# Mutating a minibinder against a YbhB/YbcL family protein

The target was a YbhB/YbcL family Raf kinase inhibitor-like protein.

Target sequence: MGDLSIRTSSFTHGEEIPEKFTKEGADVSPELTIGGAPDDAASLAVIVDDPDAPNATFTHWTIWNLPPDTVEIPADVPTTEAVTTLGDASQGQNDFGDVGYGGPRPPKGHGPHEYRFRLLAVDTTLDLPPGGPRRELDNALAGHVLAEDRFTGIFEWS

Starting binder: RIPPEESEERHEEVEKLFEELMKNYSRETTREIIAELAKKAKAEGERALAEGANYVYNYYLDDR

Backbone model:
Amino acid sequence: MGDLSIRTSSFTHGEEIPEKFTKEGADVSPELTIGGAPDDAASLAVIVDDPDAPNATFTHWTIWNLPPDTVEIPADVPTTEAVTTLGDASQGQNDFGDVGYGGPRPPKGHGPHEYRFRLLAVDTTLDLPPGGPRRELDNALAGHVLAEDRFTGIFEWS
Amino acid sequence: RIPPEESEERHEEVEKLFEELMKNYSRETTREIIAELAKKAKAEGERALAEGANYVYNYYLDDR
Repeated sequence: MGDLSIRTSSFTHGEEIPEKFTKEGADVSPELTIGGAPDDAASLAVIVDDPDAPNATFTHWTIWNLPPDTVEIPADVPTTEAVTTLGDASQGQNDFGDVGYGGPRPPKGHGPHEYRFRLLAVDTTLDLPPGGPRRELDNALAGHVLAEDRFTGIFEWS
Repeated sequence: RIPPEESEERHEEVEKLFEELMKNYSRETTREIIAELAKKAKAEGERALAEGANYVYNYYLDDR
């Protein structure tokens, strides 16, 4: 049954991302609520990206090897390679060149961009060093994703 | 965390640089210049500048 879910209490799916979670504000990750992970999930991953970027999908956040029973990810996850409070989950490099979450900054004059907050249930823990680029995470996930859910937010640089 | 005003200012500086480079150089040369800026800024601890350079590189110039 496709019960996997991800949501935030900070904004409604499809609506504006509060400035707090963007480069215009505090630039911290929003809190996330997770449910419905399959019984055979060994880990969870979250990927935040912007598919509307002009050249290639722009990656804002990767975190993987979350415990499969994770039900909440608090706001402002530390920008470290390992997140001790989340079962030593690993974080990768975002497309700003930093580890962890980097908030929206779409180009001025391009209108609002849609940001995807994707949750993946994974049938294994990944043998993948932290701090690496999105492509390495994608390669490690291939063939191991049991289920996916997502929500979106929009943001326009004013 | 980088203060929002500094982050915005350095980002706009790099976007202005990118626009000027594209007027005078090939896309490939511009990509090399921006990549070197990102690397140098990171090595020197210029975090806002590195952020802006990586953004311009990955948003406009990355040929993935």

Every structure and binding effect here, however plausible, was computed and not measured.

## 1. Methionine in place of Tyr59

In helix 3, the binder's Tyr59 hydrogen-bonded to the target's Asp50 and His113 and packed against Ala53, Pro54, Phe58, Pro107 and His113. Against the target, the methionine variant was predicted to perform far better than the starting design, and it became the parent.

Met59 gave up Asp50 and His113 but kept the other packing and a backbone hydrogen bond to the target's Asn55. A flexible, nonpolar chain probably suited this largely hydrophobic pocket better than a rigid ring.

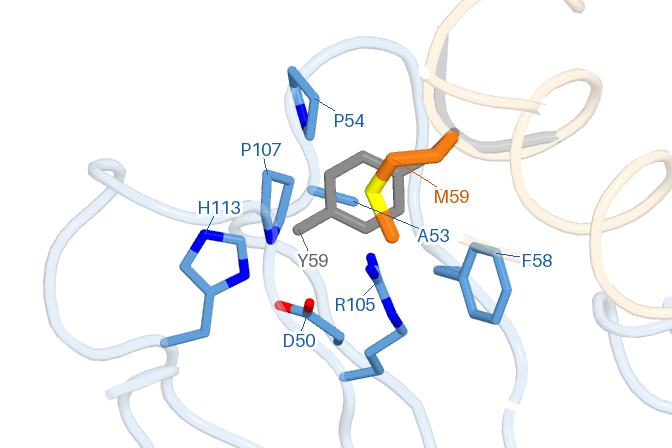
Methionine in place of Tyr59 near the target's Ala53, Pro54, Phe58 and Pro107, with the old side chain gray, the new one orange and target residues blue. The close-ups each come from a single predicted structure, whose polar contacts are dashed; the description keeps to bonds found in a majority of the models.

## 2. Proline in place of Glu51

The binder's Glu51, also in helix 3, formed a salt bridge with the target's Lys23, packed on Phe96 and sat near the like-charged Asp98. With proline in place, predicted binding fell sharply.

No reliable bound structure emerged. Proline cannot donate a backbone hydrogen bond, so it may have distorted the main binding helix.

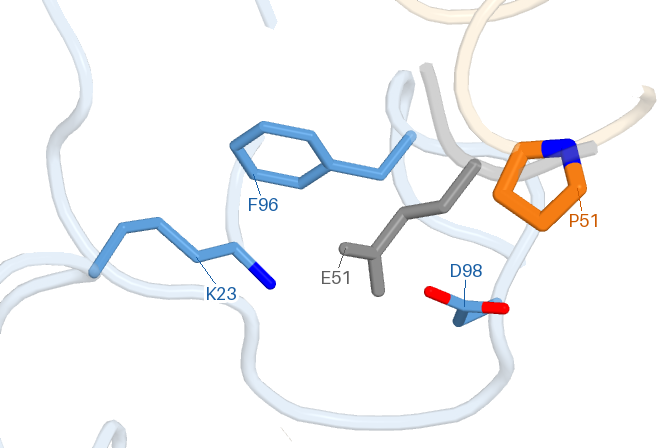
Proline in place of Glu51, with the target's Lys23, Phe96 and Asp98.

## 3. Lysine in place of Arg47, aspartate in place of Tyr55

The binder's Arg47 only grazed the target's Asp98, whereas Tyr55 packed on Phe58, Phe96 and Arg105 and hydrogen-bonded to that arginine's backbone and side chain. Our model estimated that the pair greatly diminished binding.

The complex could not be modelled with confidence. Losing the well-connected tyrosine seemed the likelier cause, though this candidate could not separate the mutations.

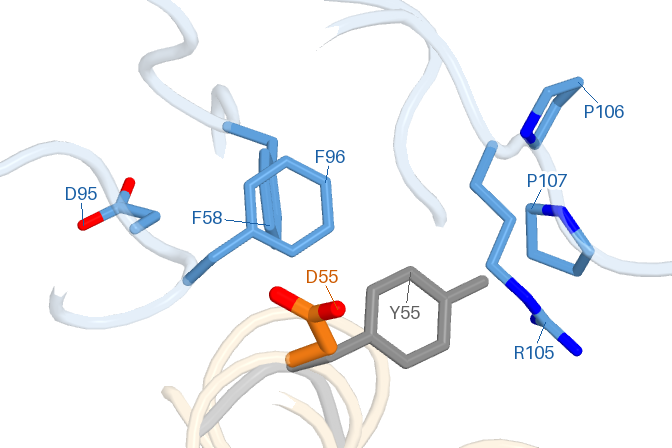
Aspartate in place of Tyr55, overlaid on the parent's pose beside the target's Phe58, Phe96 and Arg105.

## 4. Leucine in place of Glu51, glutamate in place of Tyr55

This candidate changed the binder residues contacting the target's Lys23 and Arg105, both of which also leaned on Phe96. The variant was predicted to perform far worse than the parent.

Its placement on the target was uncertain. Leucine could not form a salt bridge and glutamate had no aromatic face to offer, so either might have contributed.

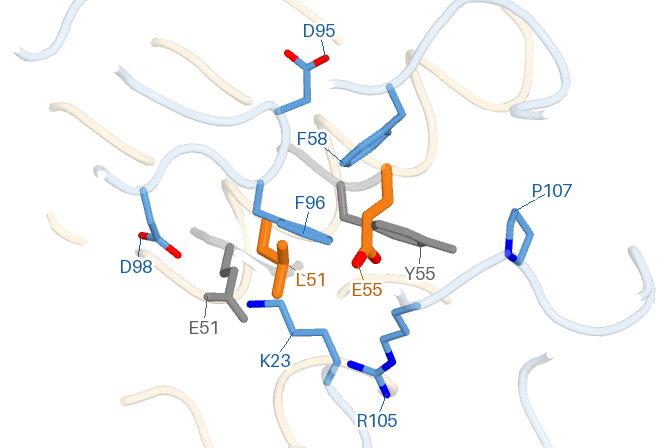
Leucine in place of Glu51 and glutamate in place of Tyr55, near the target's Lys23, Phe58, Phe96 and Arg105.

## 5. Aspartate in place of Tyr55

Here the binder's Tyr55, nestled among the target's Phe58, Phe96 and Arg105, was mutated alone. With aspartate in place, computed binding dropped steeply.

Again there was no trustworthy pose, so this mutation was enough to account for candidate 3. A short, charged side chain probably could not cover the phenylalanines, even with an arginine nearby to attract it.

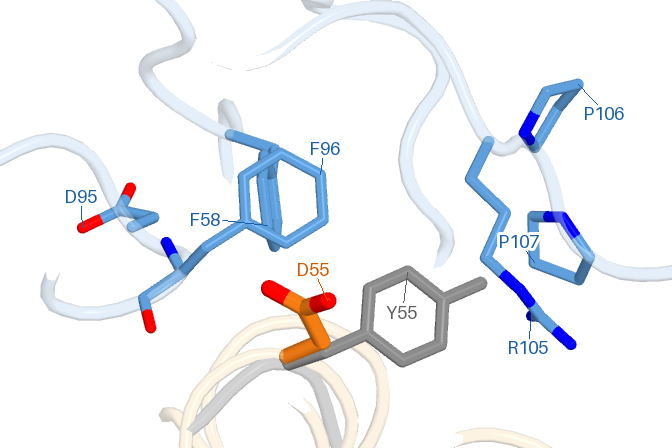
Aspartate in place of Tyr55, laid onto the parent's pose with the target's Phe58, Phe96 and Arg105.

## 6. Methionine in place of Arg1

At the binder's N-terminus, Arg1 held the target's Asp27 through a salt bridge and a hydrogen bond to its backbone. Our model estimated that methionine diminished binding.

Met1 found no lasting contact, and a new salt bridge from the binder's Glu12 to the target's Lys108 did not compensate. This acidic patch likely preferred a positive charge.

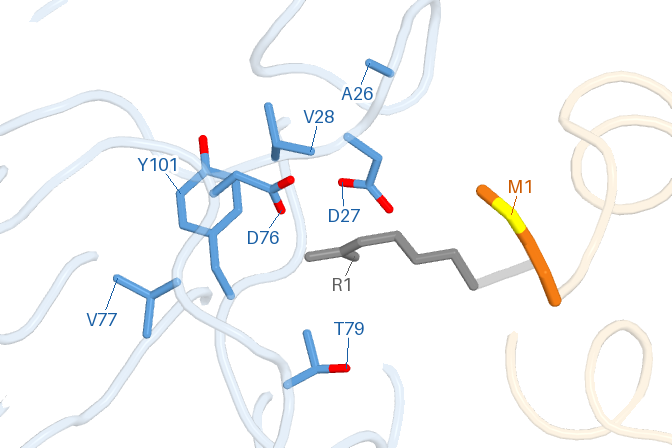
Methionine in place of Arg1, near the target's Asp27 and Asp76.

## 7. Lysine in place of both Arg1 and Tyr60

While the binder's Arg1 paired with the target's Asp27, Tyr60 in helix 3 rested on the target's Pro54 and Pro107. The double-lysine variant was predicted to perform much worse than the parent.

The model found no convincing binding mode. Because lysine preserved the charge at position 1, losing the ring against the prolines was the more plausible culprit, but neither mutation was tested alone.

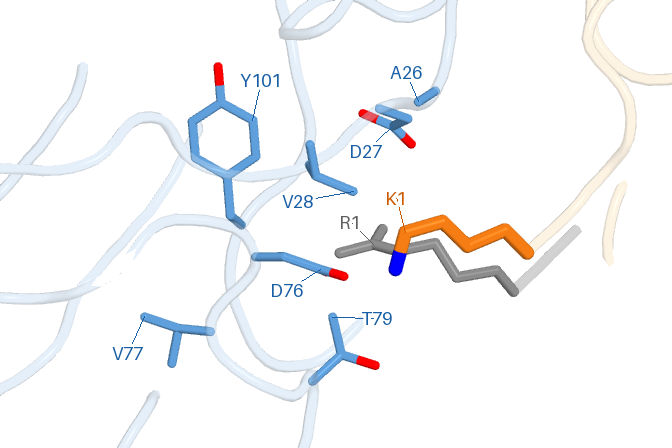
Lysine in place of Arg1, near the target's Asp27 and Asp76.

## 8. Leucine in place of Ala50

The binder's Ala50, in helix 3, just brushed the target's Phe96. With leucine in place, predicted binding fell.

The larger side chain made no stable target contact, and the binder's Arg1 lost its salt bridge to the target's Asp27. The local contacts did not clearly explain the decline.

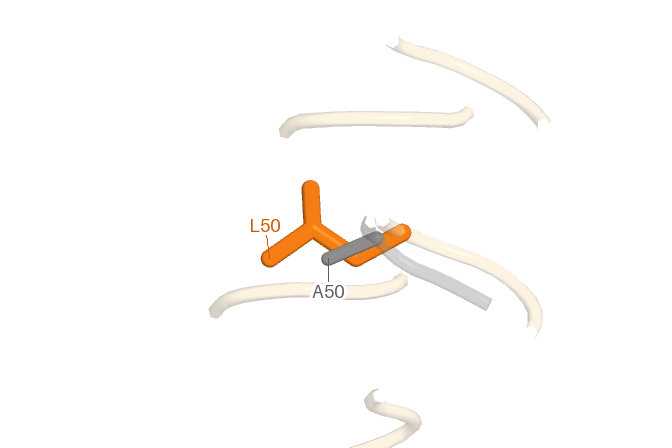
Leucine in place of Ala50, with no target residue close enough to draw.

## 9. Glutamine in place of Glu51, serine in place of Asp62

The binder's Glu51 lay between the target's attractive Lys23 and repulsive Asp98, while Asp62, in the C-terminal loop, hydrogen-bonded through its backbone to the target's Asn55. Our model estimated that the pair boosted binding, and this candidate became the parent.

Gln51 gave up the salt bridge, stayed on Phe96 and hydrogen-bonded to Asp98. Ser62 kept the backbone link and added a hydrogen bond to Asn55. Relieved repulsion and a better-secured loop may both have helped.

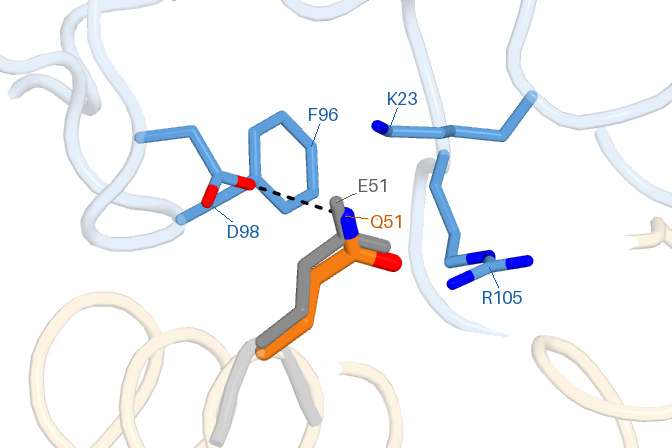
Glutamine in place of Glu51, with the target's Lys23, Phe96 and Asp98.

## 10. Leucine in place of Met59

The binder's Met59 sat against the target's Ala53, Pro54, Phe58 and Pro107. The leucine variant was predicted to perform worse than the parent.

Leu59 touched the same residues, so the contacts offered no explanation. Perhaps methionine's unbranched chain fitted the pocket more closely than either leucine or tyrosine.

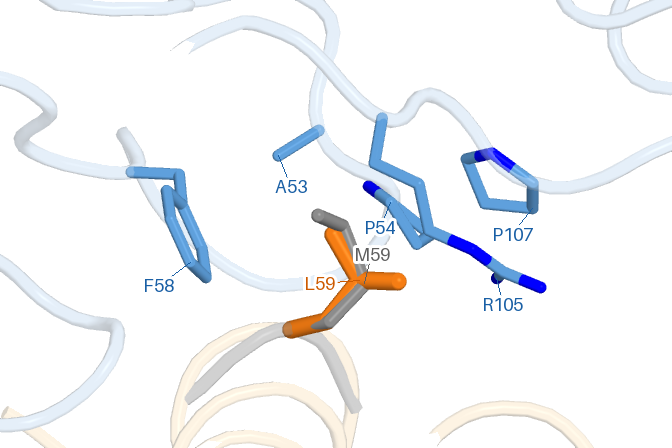
Leucine in place of Met59, among the target's Ala53, Pro54, Phe58 and Pro107.

## 11. Phenylalanine in place of His11, threonine in place of Arg64

In helix 1, the binder's His11 packed on the target's Arg105, while the terminal Arg64 lay against the target's like-charged Arg135. With both mutations in place, computed binding rose, making this the new parent.

Phe11 reached Phe96 as well as Arg105, and Thr64 left Arg135, only skimming the target's Ala56. The binder's Glu8 and Glu15 regained salt bridges to Arg105, and Gln51 hydrogen-bonded to the target's Lys23. The gain could have come from added packing, reduced repulsion or both.

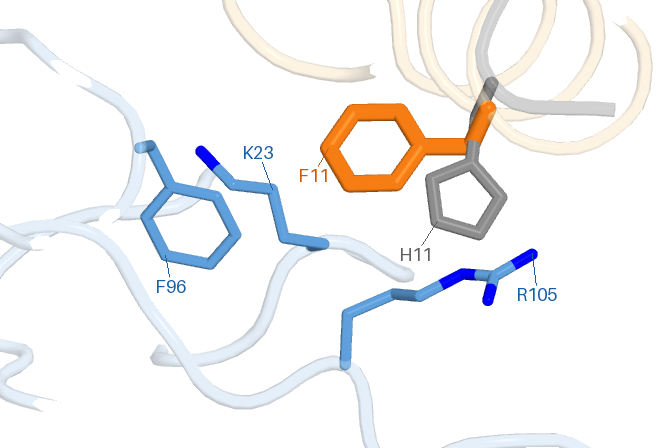
Phenylalanine in place of His11, beside the target's Phe96 and Arg105.

## 12. Leucine in place of Phe11, methionine in place of Gln51

The binder's Phe11 lay on the target's Phe96 and Arg105, and Gln51 hydrogen-bonded to Lys23 and Asp98. Our model estimated that these mutations weakened binding.

Leu11 retained only Arg105, while Met51 packed on Phe96 without the hydrogen bonds. Either loss could have mattered.

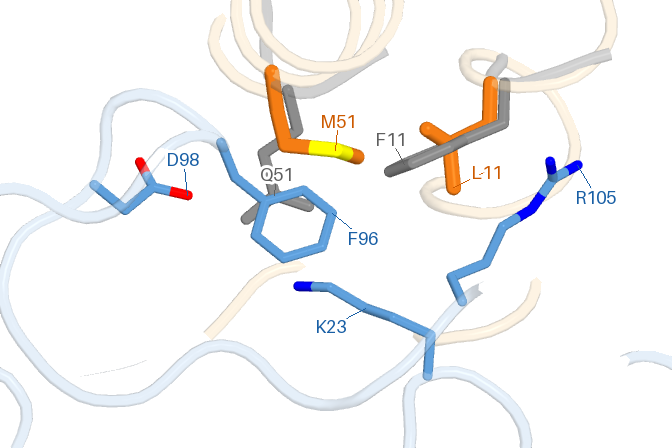
Leucine in place of Phe11 and methionine in place of Gln51, with the target's Lys23, Phe96, Asp98 and Arg105.

## 13. Tyrosine in place of Phe11, glutamate in place of Tyr55

Both original binder rings packed on the target's Phe96 and Arg105. The variant was predicted to perform far worse than the parent.

Tyr11 traded Phe96 for the target's Trp157. Glu55 still touched Phe58 and Phe96 and formed a salt bridge with Arg105, but the binder's Glu8 and Glu15 lost theirs. As in earlier candidates, an acid seemed a poor substitute for Tyr55, although Tyr11 may have shared the blame.

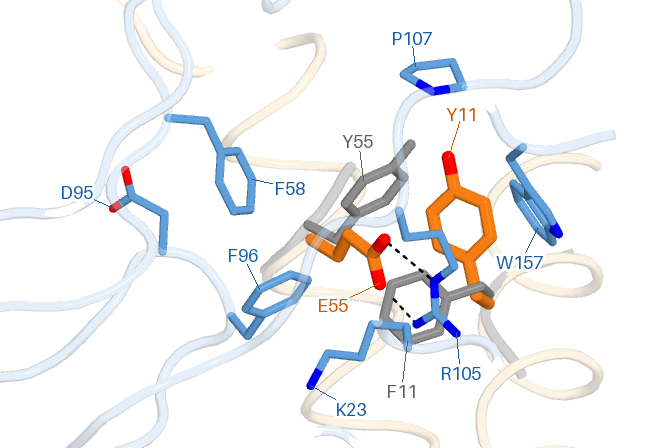
Tyrosine in place of Phe11 and glutamate in place of Tyr55, near the target's Phe58, Phe96, Arg105 and Trp157.

## 14. Methionine in place of Phe11, glutamine in place of Asn58

The binder's Phe11 covered the target's Phe96 and Arg105. Its Asn58, in helix 3, packed on the target's Phe58 and Asp95 and hydrogen-bonded to the Asp95 backbone. With both replaced, predicted binding fell.

Met11 kept its neighbors and added the target's Lys23, which lost its hydrogen bond to the binder's Gln51. Gln58 kept the packing but not the backbone bond. A flat ring may have suited position 11 better, though that mutation was not isolated.

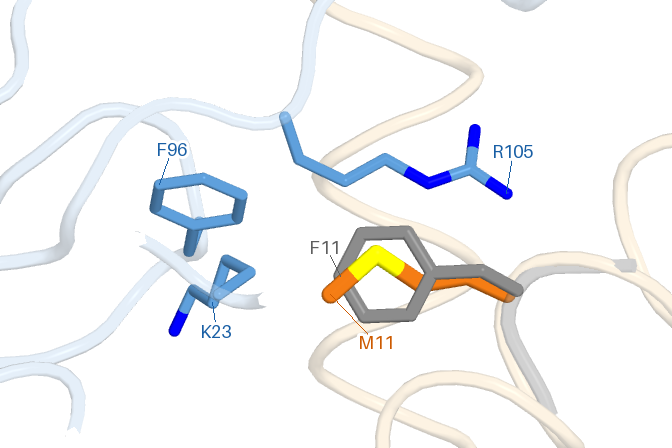
Methionine in place of Phe11, with the target's Lys23, Phe96 and Arg105.

## 15. Lysine in place of Glu15

The binder's Glu15, in helix 1, formed a salt bridge with the target's Arg105. Our model estimated that lysine diminished binding.

Lys15 had no persistent partner, and the binder's Gln51 let go of the target's Lys23. Reversing the charge probably removed a useful attraction to this basic patch.

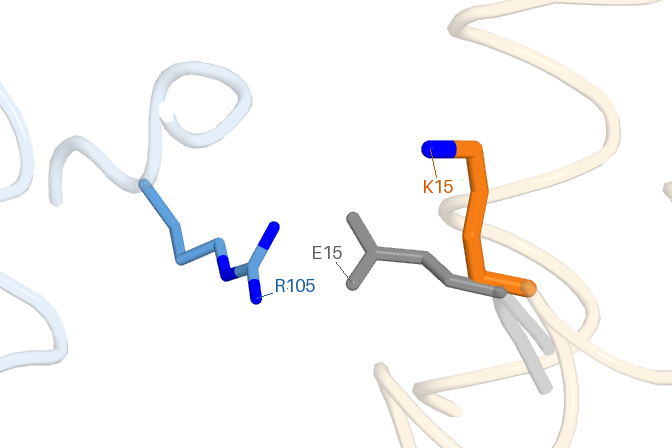
Lysine in place of Glu15, near the target's Arg105.

## 16. Methionine in place of Asn58

The binder's Asn58 packed on the target's Phe58 and Asp95 and hydrogen-bonded to the latter's backbone. The methionine variant was predicted to perform about on par with the parent, which was retained.

Met58 preserved the packing without the hydrogen bond. That bond therefore looked dispensable, or offset by nonpolar contact, hinting that its loss alone did not explain candidate 14.

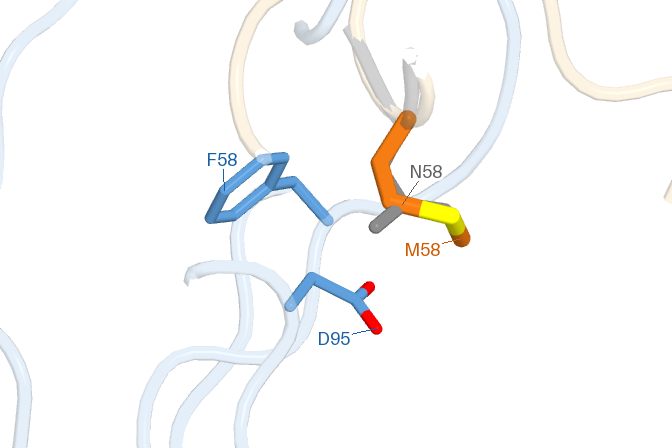
Methionine in place of Asn58, beside the target's Phe58 and Asp95.

## What this target wants from a binder

Candidate 11 was the best design overall, carrying Phe11, Gln51, Met59, Ser62 and Thr64. Its interface was modelled confidently, and it was predicted to bind far better than the starting design.

Final binder: RIPPEESEERFEEVEKLFEELMKNYSRETTREIIAELAKKAKAEGERALAQGANYVYNMYLSDT

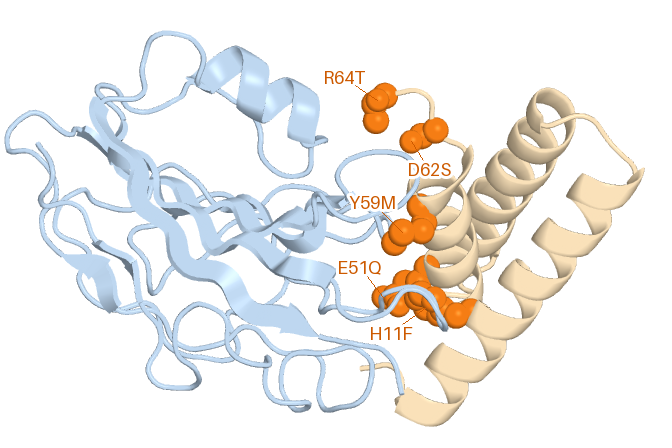
The final complex, with the target pale blue, the binder pale orange and side chains that differ from the start shown as orange spheres.

The predictions favor an interface centered on the binder's helix 3: tyrosine at 55 against the target's Phe58, Phe96 and Arg105, and flexible methionine at 59 in the pocket bounded by Ala53, Pro54, Phe58 and Pro107. Position 58 tolerated either asparagine or methionine.

On evidence from paired mutations only, they also favor phenylalanine at binder position 11, neutral, polar glutamine at 51, tyrosine at 60, and small polar residues at 62 and 64. Around the edge, they favor complementary charges, with the binder's Arg1 facing the target's Asp27 and Asp76, and Glu15 facing Arg105.

The computed results argue against acids at binder position 55, proline at 51, leucine at 50 or 59, lysine at 15 and an uncharged methionine at 1.